The target is an AlpA family phage regulatory protein from Gluconobacter.

Target sequence: MFEMSETLDQLLTAQEVAGKLRTTQSNLYRKIKAGRFPAPIQLSVRCVRWRESDVVRWLNSLPTSAPSEADLETA

Starting antibody Fv, with heavy (HC) and light (LC) chains each numbered sequentially: VH: QVQLQQSGAELVRPGTSVKVSCKASGYEFEYYPMQWIKQRPGQGLEWIGVIKPANGLIDYNANFKGKATLTADKSSSIVYMQLSSLTSDDSAVYFCARDLSDPIPALAYWGQGTTLTVSS VL: DVVMTQTPLSLPVSLGDQASISCSSSQSLLDSDGNTQLHWYLQKPGQSPKLLIYKVSNRASGVPDRFSGSGSGTYFTLKISRVEAEDLGVYFCSQSVQLPETFGGGTKLEIK

Predicted structure:
Amino acid sequence: MFEMSETLDQLLTAQEVAGKLRTTQSNLYRKIKAGRFPAPIQLSVRCVRWRESDVVRWLNSLPTSAPSEADLETA
Amino acid sequence: QVQLQQSGAELVRPGTSVKVSCKASGYEFEYYPMQWIKQRPGQGLEWIGVIKPANGLIDYNANFKGKATLTADKSSSIVYMQLSSLTSDDSAVYFCARDLSDPIPALAYWGQGTTLTVSS
Amino acid sequence: DVVMTQTPLSLPVSLGDQASISCSSSQSLLDSDGNTQLHWYLQKPGQSPKLLIYKVSNRASGVPDRFSGSGSGTYFTLKISRVEAEDLGVYFCSQSVQLPETFGGGTKLEIK
Repeated sequence: MFEMSETLDQLLTAQEVAGKLRTTQSNLYRKIKAGRFPAPIQLSVRCVRWRESDVVRWLNSLPTSAPSEADLETA
Repeated sequence: QVQLQQSGAELVRPGTSVKVSCKASGYEFEYYPMQWIKQRPGQGLEWIGVIKPANGLIDYNANFKGKATLTADKSSSIVYMQLSSLTSDDSAVYFCARDLSDPIPALAYWGQGTTLTVSS
Repeated sequence: DVVMTQTPLSLPVSLGDQASISCSSSQSLLDSDGNTQLHWYLQKPGQSPKLLIYKVSNRASGVPDRFSGSGSGTYFTLKISRVEAEDLGVYFCSQSVQLPETFGGGTKLEIK
């Protein structure tokens, strides 16, 4: 895997992740507790980071609010 | 609102052990590390260690390794600090404290303190 | 360990005076994320320490704007533009760039 890039993935703080999702750190942790957001990497007792690629992958896995195929059929 | 409520004052004999508690409320307890600070009169503030309740990871100040033991109970939102083999040097006020946020490790929330007196 | 040195140890003032407290560190307080992890606390008699300033110059919630922090590298200053009675107590600087976290020895702000 690392041979494909030679570059480490960007690591994000909880503040940066919450900012990118336009939410709060409290809400972010509620999502993690509920299993609805990827858990961070634990670098040390006080330091957690998310790989940007994991956050992007999670975002891309969410449904859009676009109408279903059935709804578009009548248009 | 974040609140940290500590157990009451302790008067103990040398050579014994004591367990101080810190009950947290108002935030997602398990995801924020909890730190412990010692304050002796005239000696200022001394960092003891930190525990992350979610996974039980701990870091100790080398000066307190073997003296202090940190544990957490996620179900009750309580962190404990046990001090062993007590001497008069352990007489102090002990605080639990939590950081402001990630990545701001500034101690924004403090318990009221627990006074420990070791009578020799 | 990072050594934090505060001056003065005692700072007698009259109400309304400007007060200035210095803090120096034995090494840079810049962390790998580009943040300078230098913080200031006030401890009033019989109370827990209270965060005043984080990351050199950011006032914590509820802290009056007469408190300001500055500095860079290894030298930092806390200023109080007009001292009020509620400002009396012991001020501590601290670093949290590496463990163990360490604190300055304190500066007692008191009425002369």

Every structure and binding outcome here is computed, not measured.

## Step 1: HC 31 and 52

In the presence of HC tyrosine 31 to threonine and lysine 52 to alanine, predicted binding appears greatly diminished. The tyrosine lies against target Tyr29, Ile32 and Lys33, while the lysine hydrogen-bonds to target Gln42. With both shortened, no reliable complex emerges, so we keep the starting design.

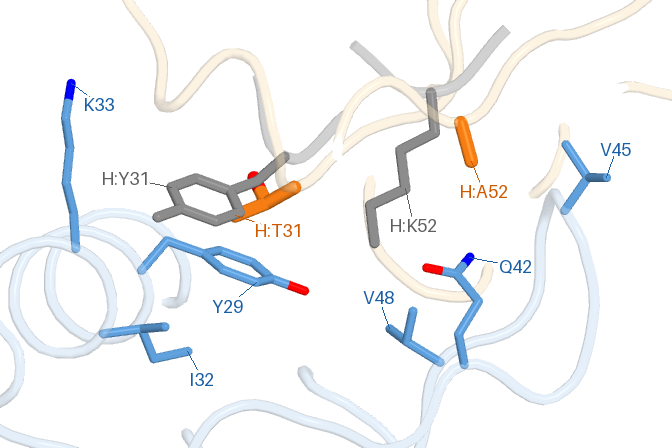
HC tyrosine 31 to threonine and lysine 52 to alanine, old side chains gray and new orange, with target residues including Tyr29 and Gln42 in blue. Dashes in these pictures mark polar contacts in a single prediction; only those that persist from model to model count as bonds in the text.

## Step 2: HC 52 and 105

Introduced into the incumbent, HC lysine 52 to leucine and proline 105 to arginine produce a predicted gain in binding. The leucine gives up the hydrogen bond to target Gln42. The arginine rests against target Arg46, which proline only grazed, and the LC Ser96 backbone gains a hydrogen bond to that same residue. Perhaps this outweighs placing positive charge near target Arg46 and Arg49. We carry both edits forward.

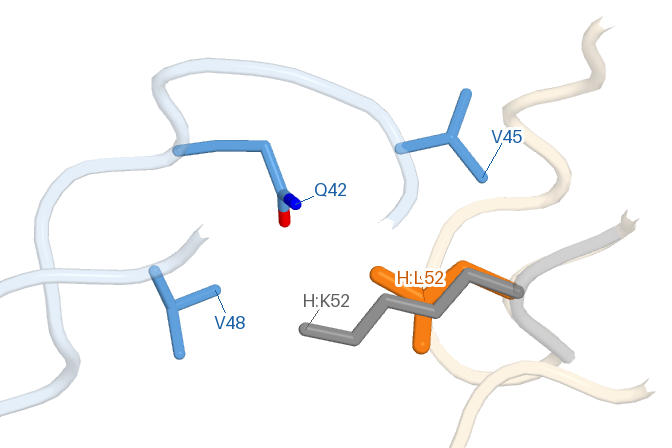
HC lysine 52 to leucine, with target Gln42, Val45 and Val48.

## Step 3: HC 58 and 103

For HC isoleucine 58 to phenylalanine and proline 103 to histidine, binding is expected to fall sharply. HC 58 just brushes target Val45 either way. The histidine hydrogen-bonds to target Gln15 but loses proline's contact with Thr13. Next door, HC Asp102 loses its salt bridge to target Arg49 and its backbone hydrogen bond to Gln25. The incumbent stays.

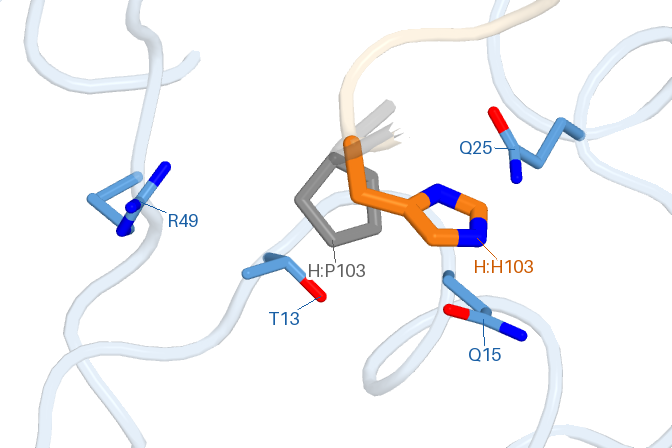
HC proline 103 to histidine, with target Thr13, Gln15, Gln25 and Arg49.

## Step 4: HC 59 and 105

With HC aspartate 59 to valine and arginine 105 to tryptophan, the computed binding outlook is likely negative. Valine still meets target Val45, and tryptophan covers target Arg46 and Cys47 without the charge repulsion. But HC Asp102 lets go of target Ala14, and HC Pro103 of target Gln15, which may cost more. We keep neither edit.

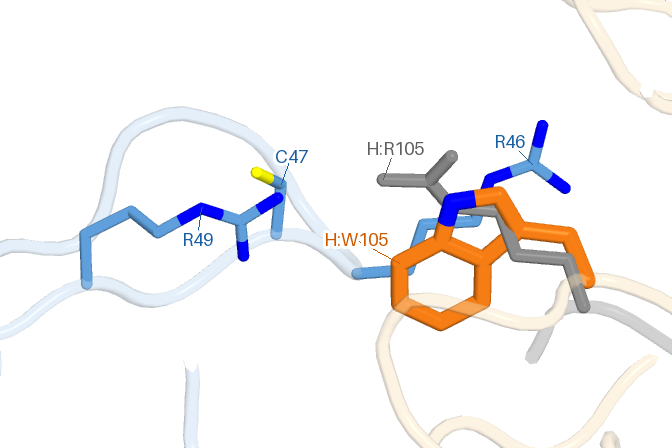
HC arginine 105 to tryptophan, with target Arg46, Cys47 and Arg49.

## Step 5: HC 31 and 103

Honestly, the mutant with HC tyrosine 31 to tryptophan and proline 103 to histidine looks like a big setback in the prediction. The larger ring reaches target Pro40 and Val48 but leaves Lys33. With histidine beside it, HC Asp102 again loses target Gln25 and Arg49, suggesting a problem shared with step 3. We drop both.

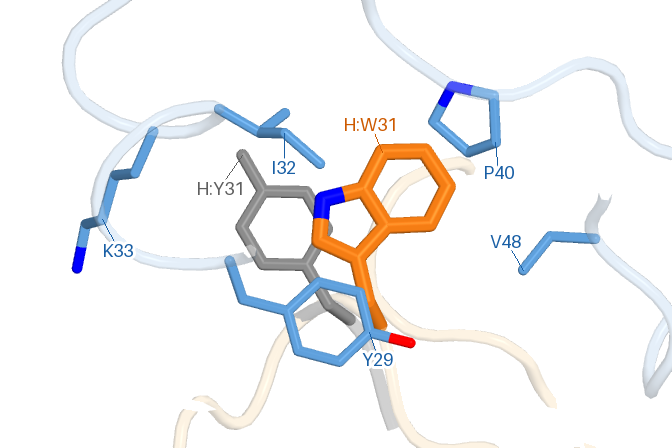
HC tyrosine 31 to tryptophan, with target Tyr29, Ile32, Lys33, Pro40 and Val48.

## Step 6: HC 103 and 105

In the presence of HC proline 103 to isoleucine and arginine 105 to methionine, modelled binding appears diminished. Methionine keeps contact with target Arg46, which gains a salt bridge from HC Asp99. Isoleucine, however, holds only target Thr13, and HC Asp102 loses contacts with target Ala14, Gln25 and Arg49. The incumbent stands.

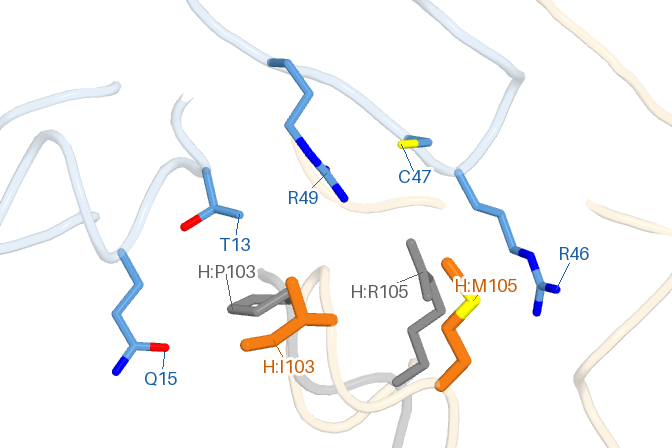
HC proline 103 to isoleucine and arginine 105 to methionine, with target Thr13, Gln15 and Arg46.

## Step 7: HC 55 and 103

Introduced into the incumbent, HC asparagine 55 to serine and proline 103 to aspartate produce no net change in predicted binding. Serine loses the hydrogen bond to target Gln42, while aspartate makes one to target Gln25. HC Asp102 loses its bonds to target Ala14 and Arg49, but HC Glu30 pairs with target Lys33. The trades seem to cancel, and we adopt neither edit.

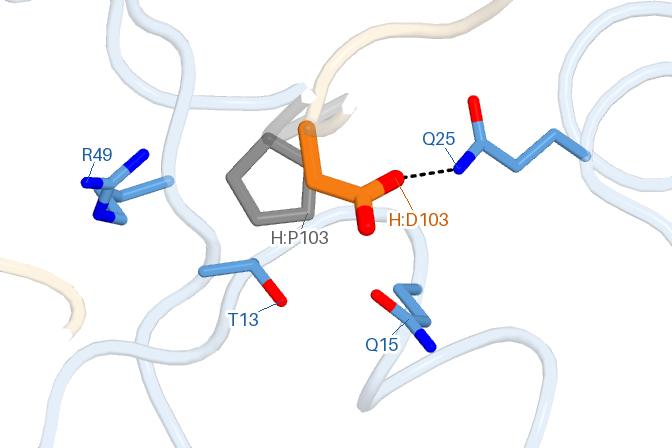
HC proline 103 to aspartate, with target Thr13, Gln15 and Gln25.

## Step 8: HC 55 and 102

For HC asparagine 55 to threonine and aspartate 102 to threonine, binding is expected to fall steeply. The asparagine bonds to target Gln42, and the aspartate engages target Ala14, Gln25 and Arg49. Neutral threonine cannot replace a salt bridge, but the mutant has no dependable structure to confirm that explanation. We discard it.

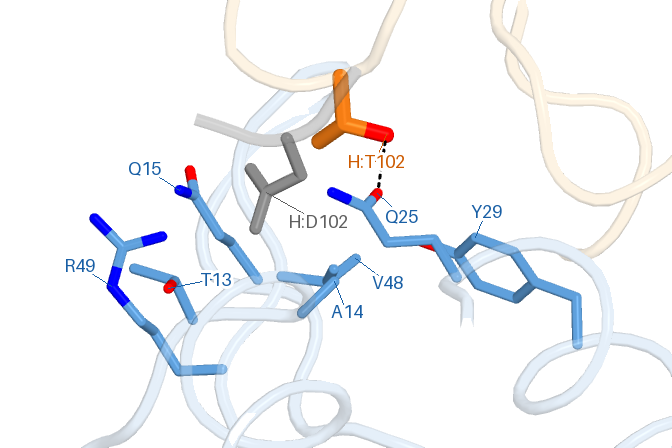
HC aspartate 102 to threonine, with target Ala14, Gln25 and Arg49.

## Step 9: HC 31 and 105

With HC tyrosine 31 to phenylalanine and arginine 105 to lysine, the predicted binding outlook is likely neutral. Phenylalanine loses a hydrogen bond to the target Lys33 backbone but preserves the ring's packing, so the hydroxyl seems dispensable. Lysine, still long and positive, stays against target Arg46. The incumbent is unchanged.

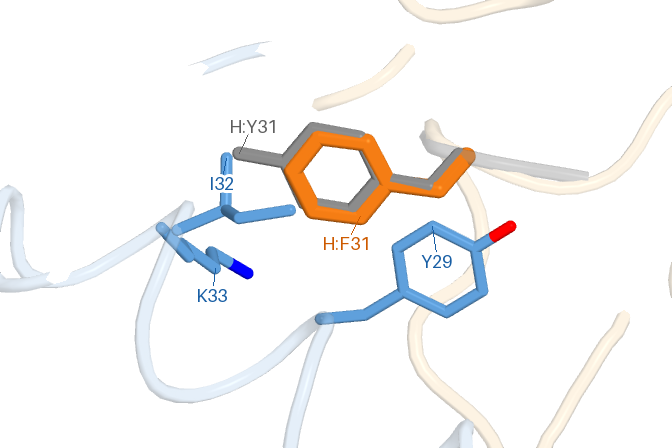
HC tyrosine 31 to phenylalanine, with target Tyr29, Ile32 and Lys33.

## Step 10: HC 31 and 101

The mutant with HC tyrosine 31 to phenylalanine and serine 101 to aspartate honestly looks like an improvement in modelled binding. The ring keeps its place on the target helix, and aspartate settles against target Gln25, which serine hardly reached. Step 9 hints that aspartate makes the difference, though it is never tested alone. Both edits join the incumbent.

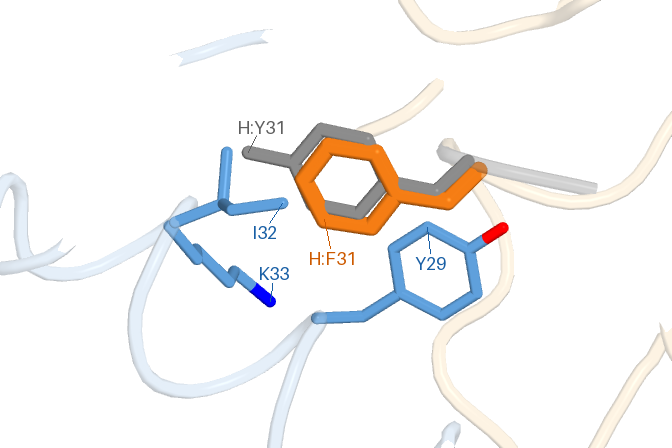
HC tyrosine 31 to phenylalanine, beside target Tyr29, Ile32 and Lys33.

## Step 11: HC 31 and 33

In the presence of HC phenylalanine 31 to valine and proline 33 to arginine, computed binding appears severely diminished. We remove the ring from the target helix and put positive charge where proline meets target Arg46. Either could hurt, and no trustworthy complex is available to inspect. Neither is kept.

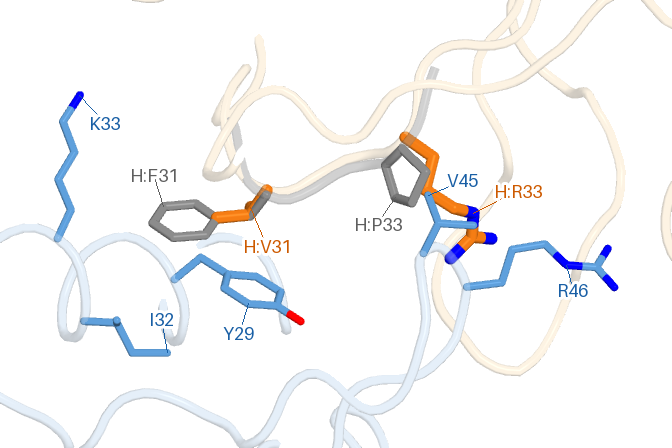
HC phenylalanine 31 to valine and proline 33 to arginine, with target Tyr29, Ile32, Lys33 and Arg46.

## Step 12: HC 31 and 57

Introduced into the incumbent, HC phenylalanine 31 to threonine and leucine 57 to phenylalanine produce a large predicted loss in binding. Threonine reaches target Tyr29 but seems too small to span Ile32 and Lys33. Meanwhile, target Gln42 loses both the leucine's packing and its hydrogen bond from HC Asn55. We set the pair aside.

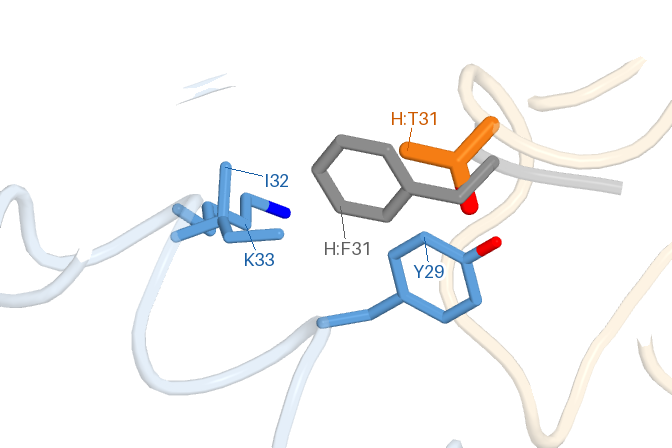
HC phenylalanine 31 to threonine, with target Tyr29, Ile32 and Lys33.

## Step 13: HC 103 and 105

For HC proline 103 to alanine and arginine 105 to lysine, binding is expected to fall a long way. Alanine makes no lasting contact, and HC Asp102 loses its bond to target Gln25. Lysine touches target Arg46, but LC Ser96 and LC Leu99 release it. Lysine seemed tolerated in step 9, so suspicion falls on alanine. The incumbent remains.

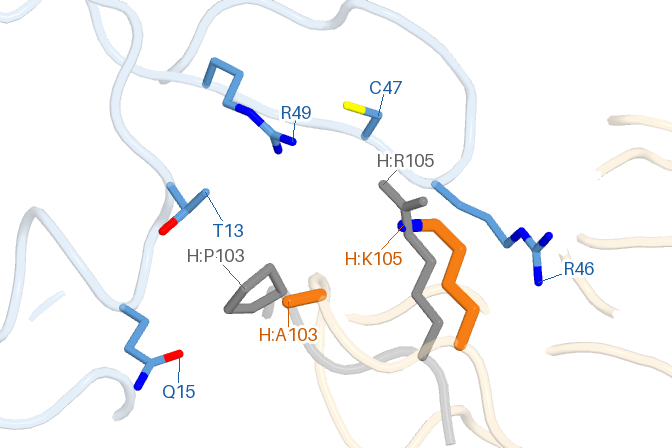
HC proline 103 to alanine and arginine 105 to lysine, with target Thr13, Gln15 and Arg46.

## Step 14: HC 103 and LC 99

With HC proline 103 to tyrosine and LC leucine 99 to glutamine, the modelled binding outlook is strongly negative. Tyrosine trades target Thr13 and Gln15 for Gln25 and Ser26, while glutamine retains little of leucine's contact with target Arg46. HC Asp101 and Asp102 both lose contacts, as though the bulky ring displaces their loop. We take neither.

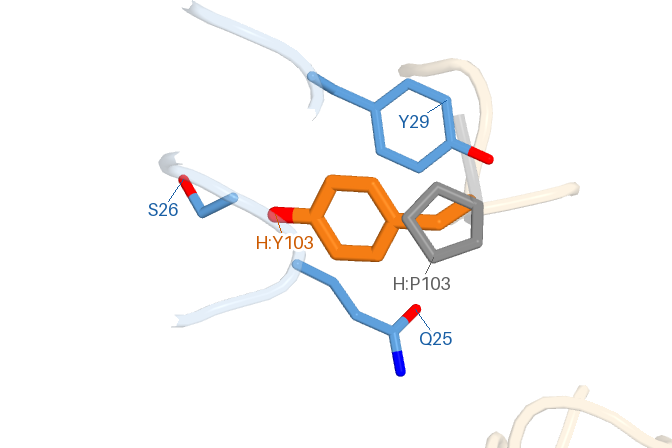
HC proline 103 to tyrosine, with target Gln25, Ser26 and Tyr29 and the old binder overlaid on the new pose.

## Step 15: HC 103 and LC 99 again

Honestly, the mutant with HC proline 103 to glutamine and LC leucine 99 to glutamate looks like a step backward in predicted binding. Glutamate forms a salt bridge with target Arg46, as does HC Asp99. Yet glutamine loses target Gln15, and HC Asp101 and Asp102 lose target Gln25. The added charge pairs apparently cannot compensate, and the incumbent stays.

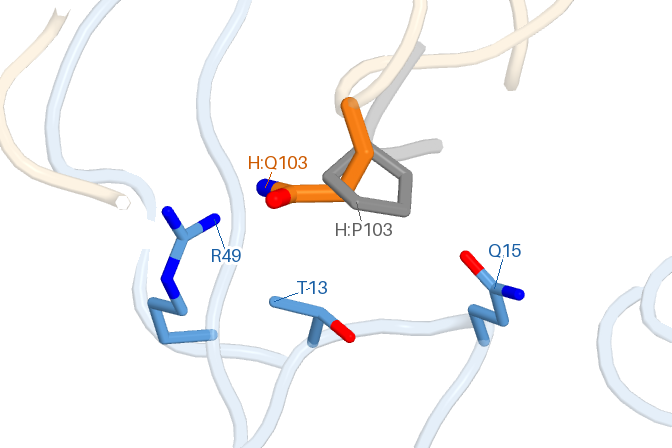
HC proline 103 to glutamine, with target Thr13, Gln15 and Arg49.

## Step 16: HC 54 and 58

In the presence of HC alanine 54 to leucine and isoleucine 58 to threonine, predicted binding appears enhanced. Before and after, HC 54 has no persistent target contact and HC 58 merely skims target Val45. The contacts do not explain this gain. Both edits go forward.

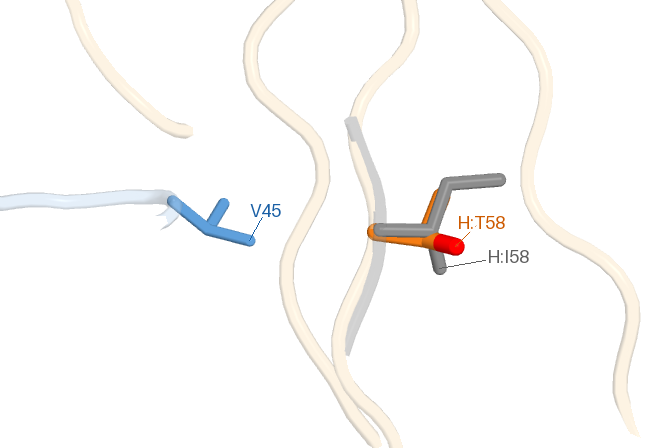
HC isoleucine 58 to threonine, with target Val45.

## Step 17: HC 55 and 57

Introduced into the incumbent, HC asparagine 55 to aspartate and leucine 57 to aspartate produce a loss in computed binding. HC 55 keeps its hydrogen bond to target Gln42, but HC 57 shifts from that residue to target Val45. Two nearby negative charges, one against a hydrophobic side chain, may be costly. We keep neither.

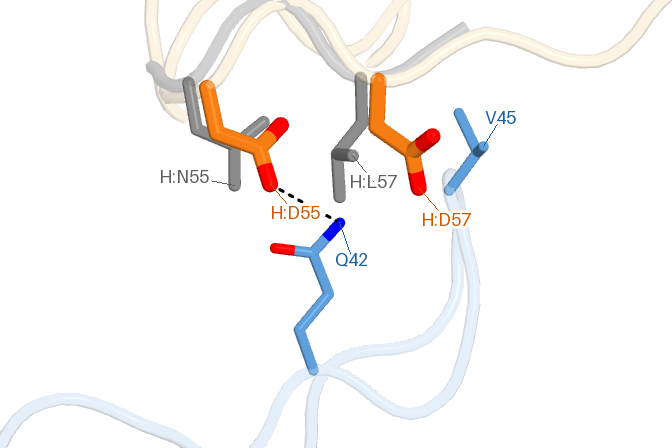
HC asparagine 55 to aspartate and leucine 57 to aspartate, with target Gln42 and Val45.

## What this target wants

Our best design is the incumbent from step 16, with a confidently modelled interface and far better predicted binding than the start. It carries HC Phe31, Leu52, Leu54, Thr58, Asp101 and Arg105.

Final sequence: VH: QVQLQQSGAELVRPGTSVKVSCKASGYEFEFYPMQWIKQRPGQGLEWIGVILPLNGLTDYNANFKGKATLTADKSSSIVYMQLSSLTSDDSAVYFCARDLDDPIRALAYWGQGTTLTVSS VL: DVVMTQTPLSLPVSLGDQASISCSSSQSLLDSDGNTQLHWYLQKPGQSPKLLIYKVSNRASGVPDRFSGSGSGTYFTLKISRVEAEDLGVYFCSQSVQLPETFGGGTKLEIK

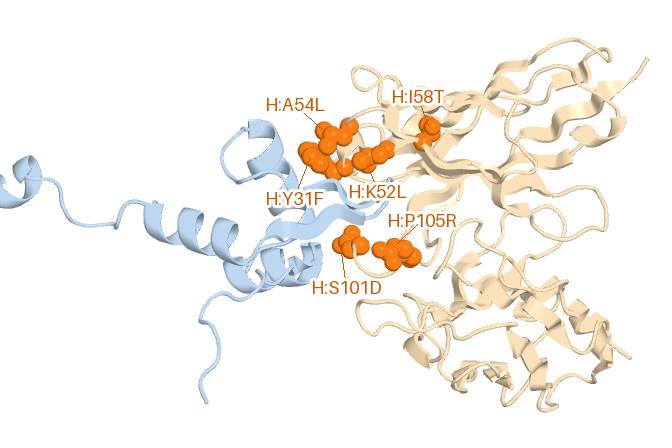
The final complex, target pale blue and binder pale orange, with side chains that differ from the start as orange spheres.

The edits come in pairs, so lessons about single positions are inferences. The predictions favor phenylalanine or tyrosine at HC 31, against target Tyr29, Ile32 and Lys33. They also favor HC Asp101, Asp102 and Pro103 together, pairing a negative charge with target Arg49 and holding Thr13, Ala14, Gln15 and Gln25. Every variant lacking that proline loses some HC Asp102 contacts. Only the aspartate variant, which preserves the backbone bond to target Gln25, breaks even.

Around this core, the favored design meets target Gln42 with polar HC Asn55 and hydrophobic HC Leu57. Acidic HC Glu28, HC Glu30, LC Glu101 and LC Asp33, none of them varied, pair with target Arg30, Lys33, Arg46 and Arg49, respectively.

The predictions argue against small side chains at HC 31, against acids at both HC 55 and 57, and against gaining salt bridges to target Arg46 at the expense of the contacts made by HC Asp102 and Pro103.